The starting design is a 65-residue minibinder that lays two helices against its target, a START domain-containing COQ10 protein from Aspergillaceae.

Target: MIETQVEIAAPPSKVREVLLDFSKYPEWHVSTFHLLKAKNSTKTLATLIPGDVICCGIDGMKFDAKITENSENLFQWQGPPVAGLVAGLHSFYILSTKDGSATILKQTEEFTGALAFLMGPSLLGRKLVGQYRRFNADLKRRVEELESKDGTAAGAYNT

Starting design: SKLIELQILLALLQDIRAFARRKLAEYEAMKGGSDKVDQTIVMLIYIISLLTDKIDEVKEEIARQ

Predicted starting complex, target first:
């Protein structure tokens, strides 16, 4: 299992909004996650429900996955089995801190199948850990920049 | 020993890569038959590249023993 996390100085709803707006990704993240799109053209990432298909382009992989959860606190998909050998369950947990002013973003991958052991963080999964940590850092930077601007626009610093 | 452990790991990774290459060849024979086949080809190529990178890393570590 791969598990990464970061603390973001913004409410969970802001983090989720930025995470699910793939049209803006070129402004802040131009590496690992280069395609996230609802397969049904009438839907957005925000309107996907369990069983819906998401088209993913992640590093050198391109595949269609099934949404398993899409709530305030969890955006999750089940990747397809690769030749019946290995499949990944990709999760973004969007968790509020105790006072609600910040977010713990947890990005995880749970592997199943006969070759799942290869994807551990000490083997092939080491590359994924680094990529997910970079994504987490890019998301944190983007959200905190936007939150700072919103606070300035809303007059938070003037009070 | 550390060298023996690395040599066992190298042999395992090479066997798995050989297996993945055989699977890739099976799917490449069906190329263009469906989107699922074509997606599996892309994903097998990616897994083989990850295995190759790790194999090279282990070989370098063996050379340092």
């Amino acid at each position: 299992m791969i598990e990464t996390q970061v603390e973001i100085a913004a409410p969970p709803s802001k983090v989720r909004e930025v995470l699910l707006d793939f049209s803006k990704y070129p402004e802040w993240h131009v590496s690992t996650f280069h395609l996230l799109k609802a397969k049904n053209s009438t839907k957005t990432l925000a309107t996907l429900i369990p069983g819906d298909v998401i088209c993913c382009g992640i590093d050198g992989m391109k595949f269609d996955a099934k949404i398993t959860e899409n709530s305030e606190n969890l955006f999750q998909w089940q990747g397809p089995p690769v030749a019946g050998l290995v499949a990944g369950l990709h999760s973004f947990y969007i968790l509020s801190t105790k006072d609600g002013s910040a977010t713990i973003l947890k990005q995880t991958e749970e592997f199943t199948g006969a070759l799942a052991f290869l994807m551990g963080p000490s083997l092939l999964g080491r590359k994924l850990v680094g990529q997910y940590r970079r994504f987490n850092a890019d998301l944190k930077r983007r959200v905190e920049e936007l939150e700072s601007k919103d606070g300035t626009a809303a007059g938070a610093y003037n009070t | 020993s550390k060298l023996i452990e690395l040599q066992i790991l190298l042999a395992l990774l090479q066997d798995i890569r050989a297996f993945a290459r055989r699977k890739l060849a099976e799917y490449e024979a069906m190329k263009g038959g469906s989107d699922k086949v074509d997606q599996t080809i892309v994903m097998l190529i990616y897994i083989i590249s990850l295995l190759t990178d790790k194999i090279d890393e282990v070989k370098e570590e063996i050379a340092r023993q």

On helix 1, binder I16, F19 and Y27 cover target L115, L118, L85 and A83. Helix 2 supplies most contacts. Binder M43, L44 and I47 surround target V82, while L50, L51 and K54 meet target L124. Binder Y46 hydrogen-bonds to target D59, K54 does so to the backbone of target S122, and E57 forms a salt bridge with target R126.

All structures and outcomes here come from computer models, and none has been checked by experiment. Each candidate is made from, and compared with, the baseline: the best design so far.

## Candidate 1: M43R

With M43R, binding would probably be improved. Arginine keeps methionine's contacts with target F63, P80 and V82, adds M61, and hydrogen-bonds to the P80 backbone. Its long stem apparently serves the nonpolar surface while its tip supplies a donor that methionine lacks. This becomes the baseline.

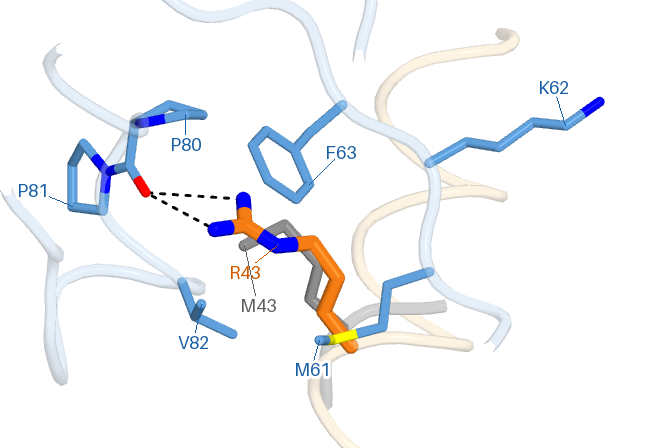
M43R beside target M61, F63, P80 and V82, with the old side chain gray, the new one orange and target residues blue. Only one of the repeated predictions is pictured each time, with dashes for its possible hydrogen bonds; a bond that most other predictions lack is treated as absent in the text.

## Candidate 2: R43L

Once R43L is made, the binder is expected to grip more loosely. Leucine still meets target M61, F63 and V82 but loses P80 and its hydrogen bond. Binder Q39 gains a bond to the target D64 backbone, seemingly too little to compensate. R43 stays.

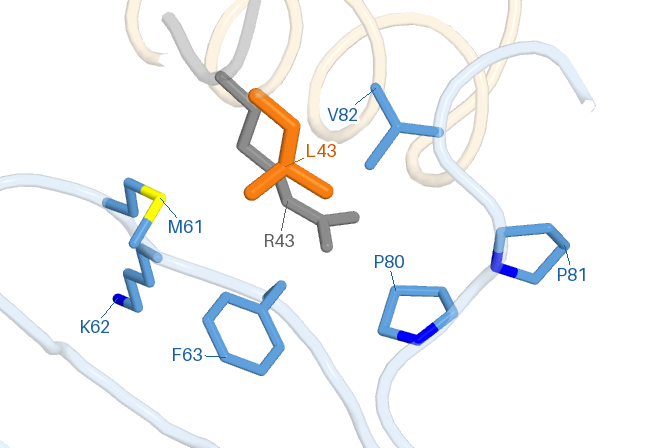
R43L near target M61, F63, P80 and V82.

## Candidate 3: Y27V

If the binder takes on Y27V, engagement will likely be impaired. Tyrosine rests against target A83, whereas valine makes no lasting contact, probably because it is too short. Y27 stays.

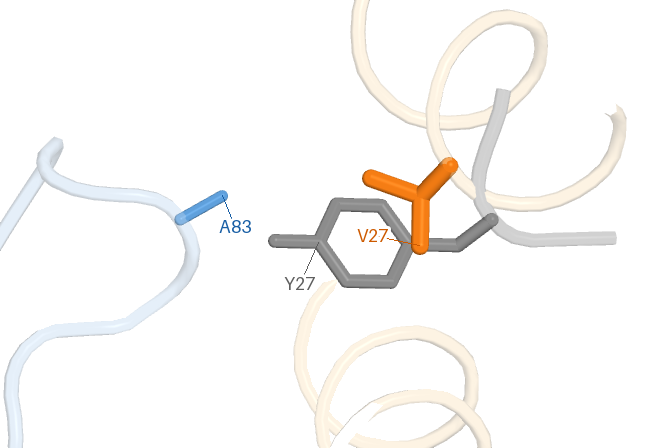
Y27V near target A83.

## Candidate 4: G33S/L51F/E57D

The predicted call on G33S/L51F/E57D is better. Phenylalanine extends position 51 from target L124 to L115 and L118, a leucine cluster suited to a broad nonpolar ring. Aspartate keeps the salt bridge with target R126, and loop position 33 stays off the interface. The ring is a plausible cause, but no candidate isolates it. All three mutations carry forward.

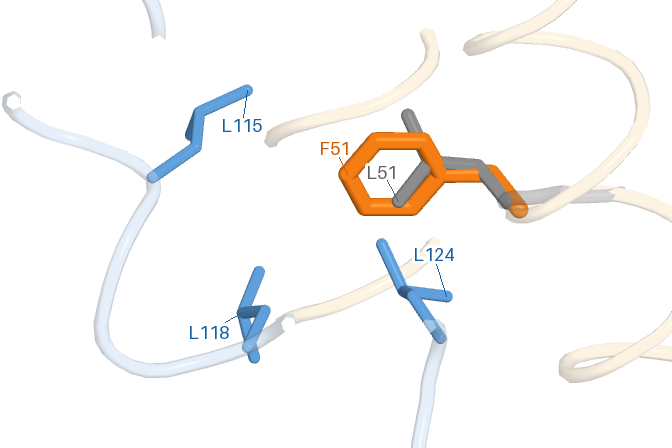
L51F among target L115, L118 and L124.

## Candidate 5: V42G/I47L/D56A

By the model's reckoning, V42G/I47L/D56A binds about as well as the baseline. Position 42 makes only marginal contact before and after, and 56 makes none. L47 trades firm contact with target V82 for light touches on V82, L85 and L115, perhaps an even exchange. The baseline stands.

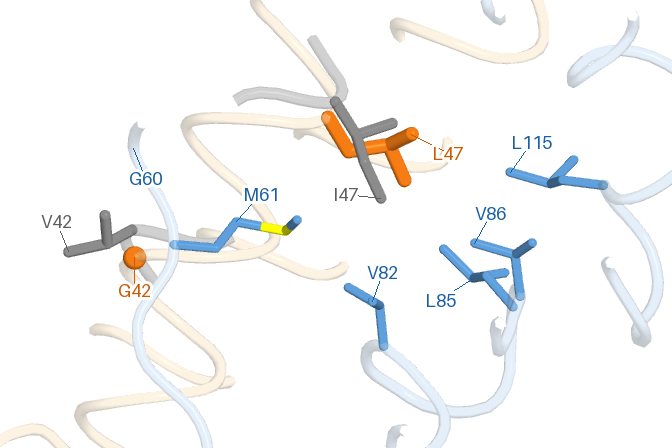
I47L and V42G with target G60, M61, V82, L85 and L115.

## Candidate 6: R43F/L50Y/F51Y

With R43F/L50Y/F51Y, binding would probably be severely compromised. The model cannot place this variant reliably, so its contacts are unknown. Phenylalanine cannot donate arginine's hydrogen bond, and both tyrosines bring hydroxyls to positions facing target leucines. Any of these could contribute, and none is kept.

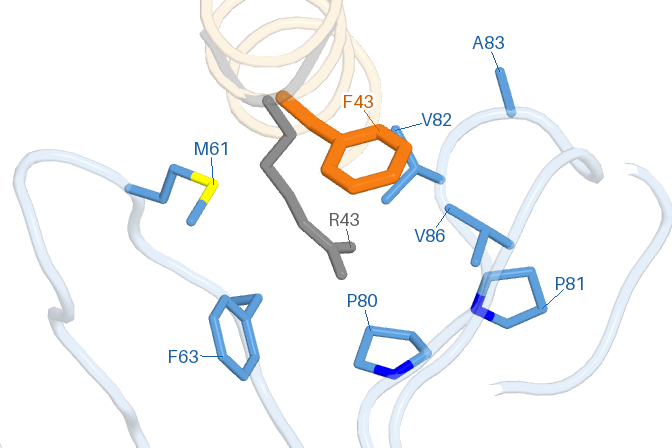
R43F, laid onto the earlier design's pose, near target M61, F63, P80 and V82.

## Candidate 7: F19W/Y27I/D57E

Once F19W/Y27I/D57E is made, the predicted grip is far looser, with no dependable docking. The mutations alter the binder's partners for target L85, A83 and R126. Glutamate already bridged to R126 in the starting design, so suspicion falls more on the two aromatic replacements. The baseline stands.

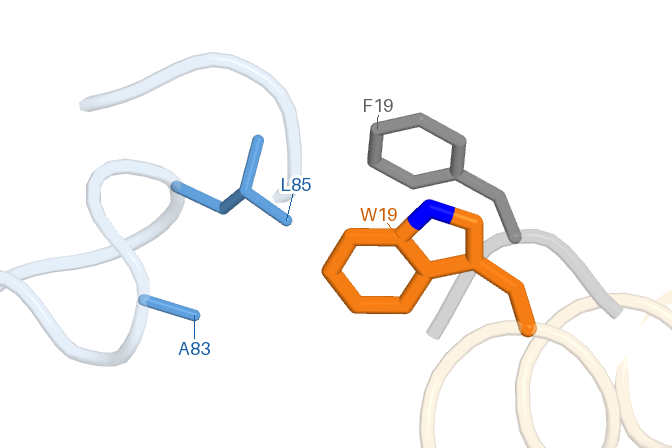
F19W near target A83 and L85.

## Candidate 8: R43M

If the binder takes on R43M, engagement will likely be badly impaired. No credible placement emerges, and methionine cannot supply the hydrogen bond to target P80. The starting design docked with methionine here, so that loss alone does not explain the size of the drop. R43 stays.

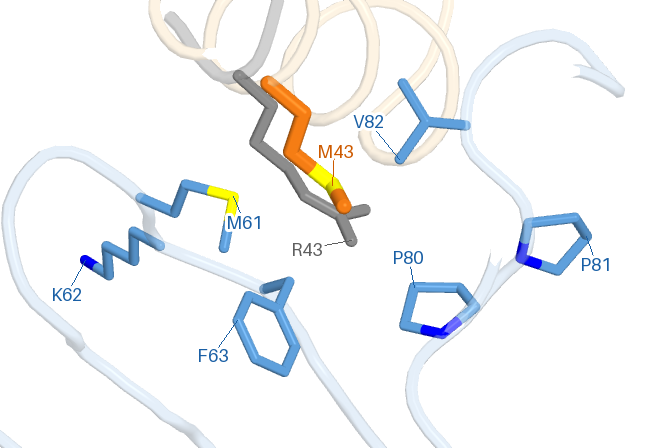
R43M near target M61, F63, P80 and V82.

## Candidate 9: F19W

The predicted call on F19W is far worse. Phenylalanine lies against target L85, while the tryptophan variant finds no reliable fit, perhaps because its double ring is too bulky. This mutation alone could account for candidate 7. F19 stays.

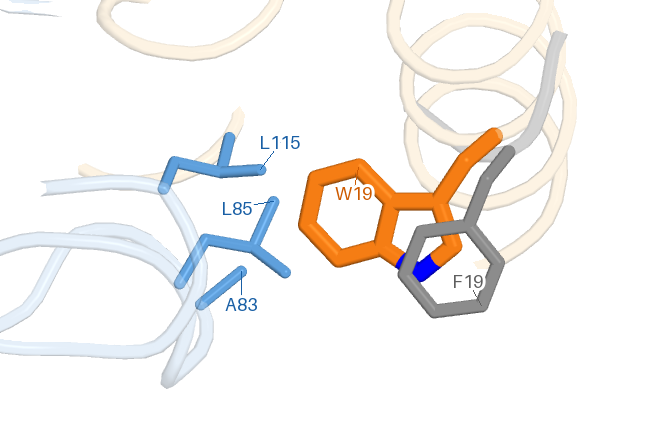
F19W, laid onto the earlier design's pose, near target A83, L85 and L115.

## Candidate 10: L44K

By the model's reckoning, L44K is a much weaker binder, with an uncertain position on the target. Leucine covers target V82 and A83. Lysine would probably bury a charge against these nonpolar residues with nothing to balance it. L44 stays.

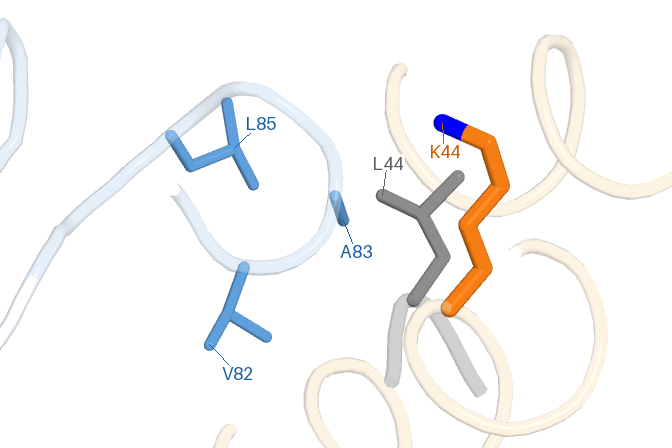
L44K near target V82, A83 and L85.

## Candidate 11: A20V

With A20V, binding would probably be greatly improved. Alanine makes no stable contact, while valine grazes target L85 and L115. Binder Y46 also gains target L128, and F51 loses L115. Valine may fill a small nonpolar gap, though such modest changes hardly explain so large a gain. This becomes the baseline.

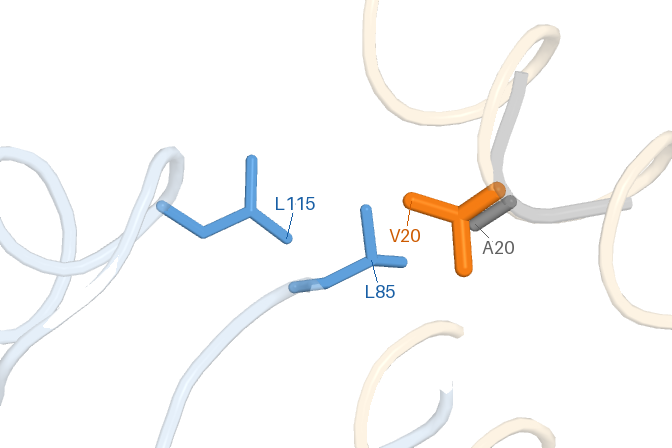
A20V beside target L85 and L115.

## Candidate 12: I47V/F51M/D57E

Once I47V/F51M/D57E is made, the binder is expected to hold less tightly. V47 only brushes target V82 and L124, and M51 keeps L124 but loses L118. The salt bridge survives. Thinner nonpolar packing is the likely cost, although binder I16 gains target L115 and F117. None is kept.

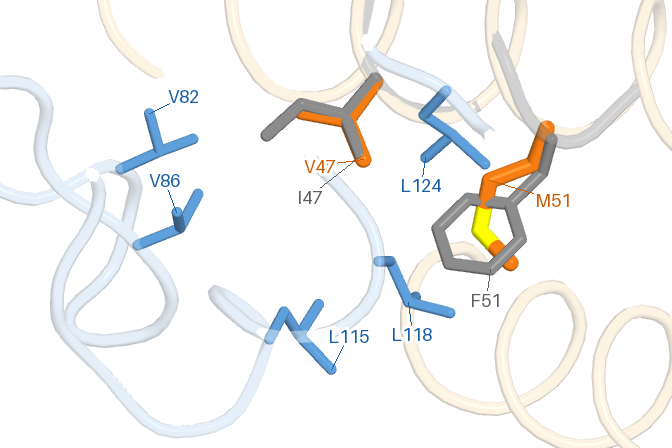
F51M and I47V with target V82, L115, L118 and L124.

## Candidate 13: L13M/V20I/F51N

If the binder takes on L13M/V20I/F51N, engagement will likely be much impaired, and the model offers no trustworthy complex. Polar asparagine seems a poor replacement for the ring against target L118 and L124. The other mutations alter light contacts with target L118, L85 and L115, and may share the blame. The baseline stands.

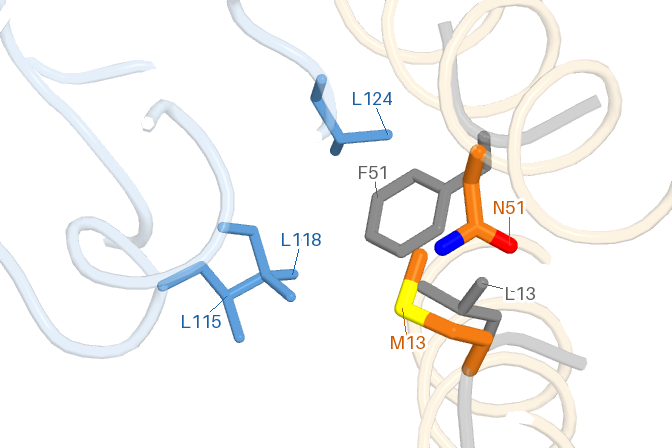
F51N and L13M near target L115, L118 and L124.

## Candidate 14: I47M

The predicted call on I47M is no real difference. Methionine retains target V82 and reaches V86. Binder I16 gains target L115, while Y46 loses L128. The site seems to accept differently shaped nonpolar side chains of similar size. I47 stays.

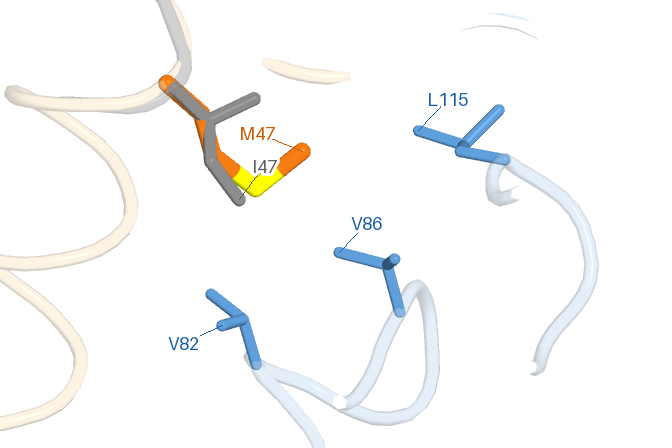
I47M beside target V82, V86 and L115.

## Candidate 15: V20P

By the model's reckoning, V20P roughly matches the baseline. Proline keeps a light touch on target L85 and loses L115. It usually strains a helix, but new contacts from binder L9, I16 and K23 to target L123, F117 and L85, respectively, may compensate. V20 stays.

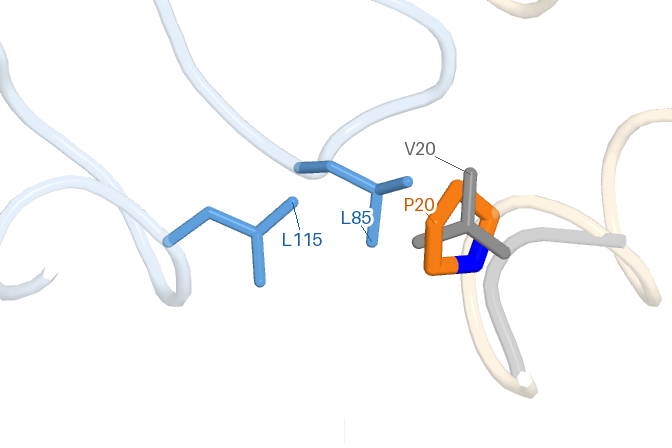
V20P near target L85 and L115.

## Candidate 16: L13F/F19I/R43S

With L13F/F19I/R43S, binding would probably be heavily compromised. F13 only skims target L118 and L123, and I19 loses target L85. S43 keeps target M61 and V82 but gives up F63, P80 and the hydrogen bond. Shortening two interface side chains probably drives the decline, in unknown shares. None is kept.

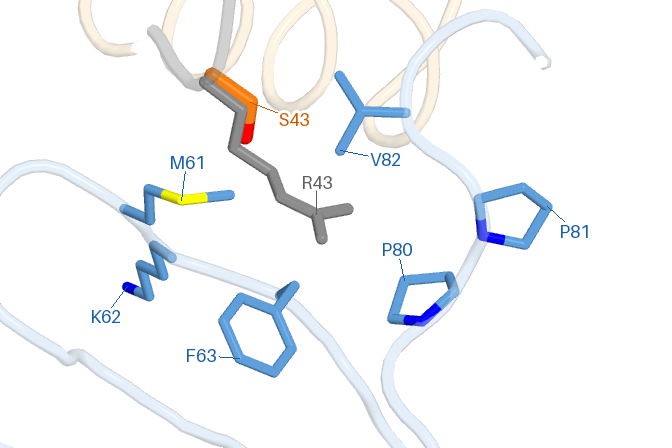
R43S near target M61, F63, P80 and V82.

## Candidate 17: K23F/K54Y/D57N

Once K23F/K54Y/D57N is made, the expected grip is much looser. Position 23 switches from target A83 to L85. Y54 still meets target L123 and L124 but loses the hydrogen bond to S122, and neutral N57 cannot form the salt bridge with target R126. These polar losses plausibly matter, though neither is tried alone. The baseline stands.

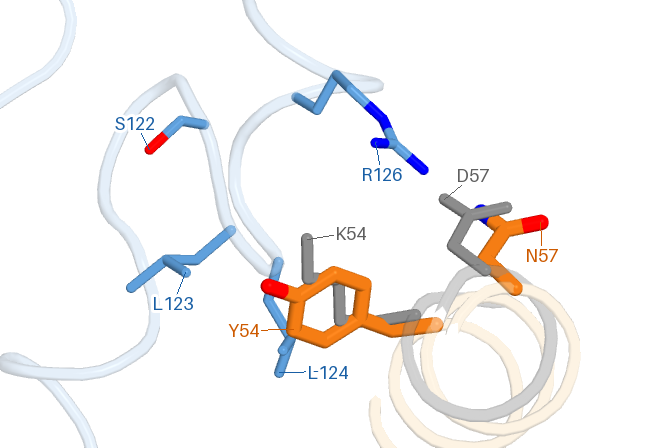
K54Y and D57N with target S122, L123, L124 and R126.

## The resulting design

The best design is candidate 11, carrying A20V/G33S/M43R/L51F/E57D. It is predicted to bind far better than the starting design, through a confidently modelled interface.

Final design: SKLIELQILLALLQDIRAFVRRKLAEYEAMKGSSDKVDQTIVRLIYIISLFTDKIDDVKEEIARQ

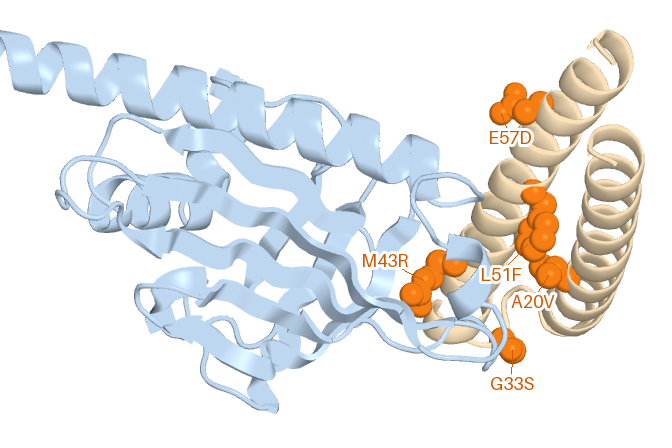
The whole final complex, with the target pale blue, the binder pale orange and side chains that differ from the start as orange spheres.

## What this target wants

The predictions favor a nonpolar core with a few well-placed polar contacts. Around target V82, A83 and L85, they favor leucine at binder position 44, phenylalanine at 19 and tyrosine at 27. Position 47 accepts isoleucine or methionine, and probably leucine. At 20, valine is much preferred to alanine, with proline about equal to valine. The target's L118 and L124 appear to suit phenylalanine at 51, supported by I16 and L50.

The clearest polar preference is arginine at binder position 43, which covers target M61, F63 and V82 while bonding to the P80 backbone. The best design also keeps K54 for the target S122 backbone and an acid at 57 for target R126, though the evidence comes from combined mutations. Binder Y46 bonds to target D59 but is never varied.

The predictions disfavor replacing R43, putting lysine at 44, enlarging F19 to tryptophan and shortening Y27 to valine. Less certainly, they argue against polar side chains at 51 and against giving up the polar contacts at 54 and 57.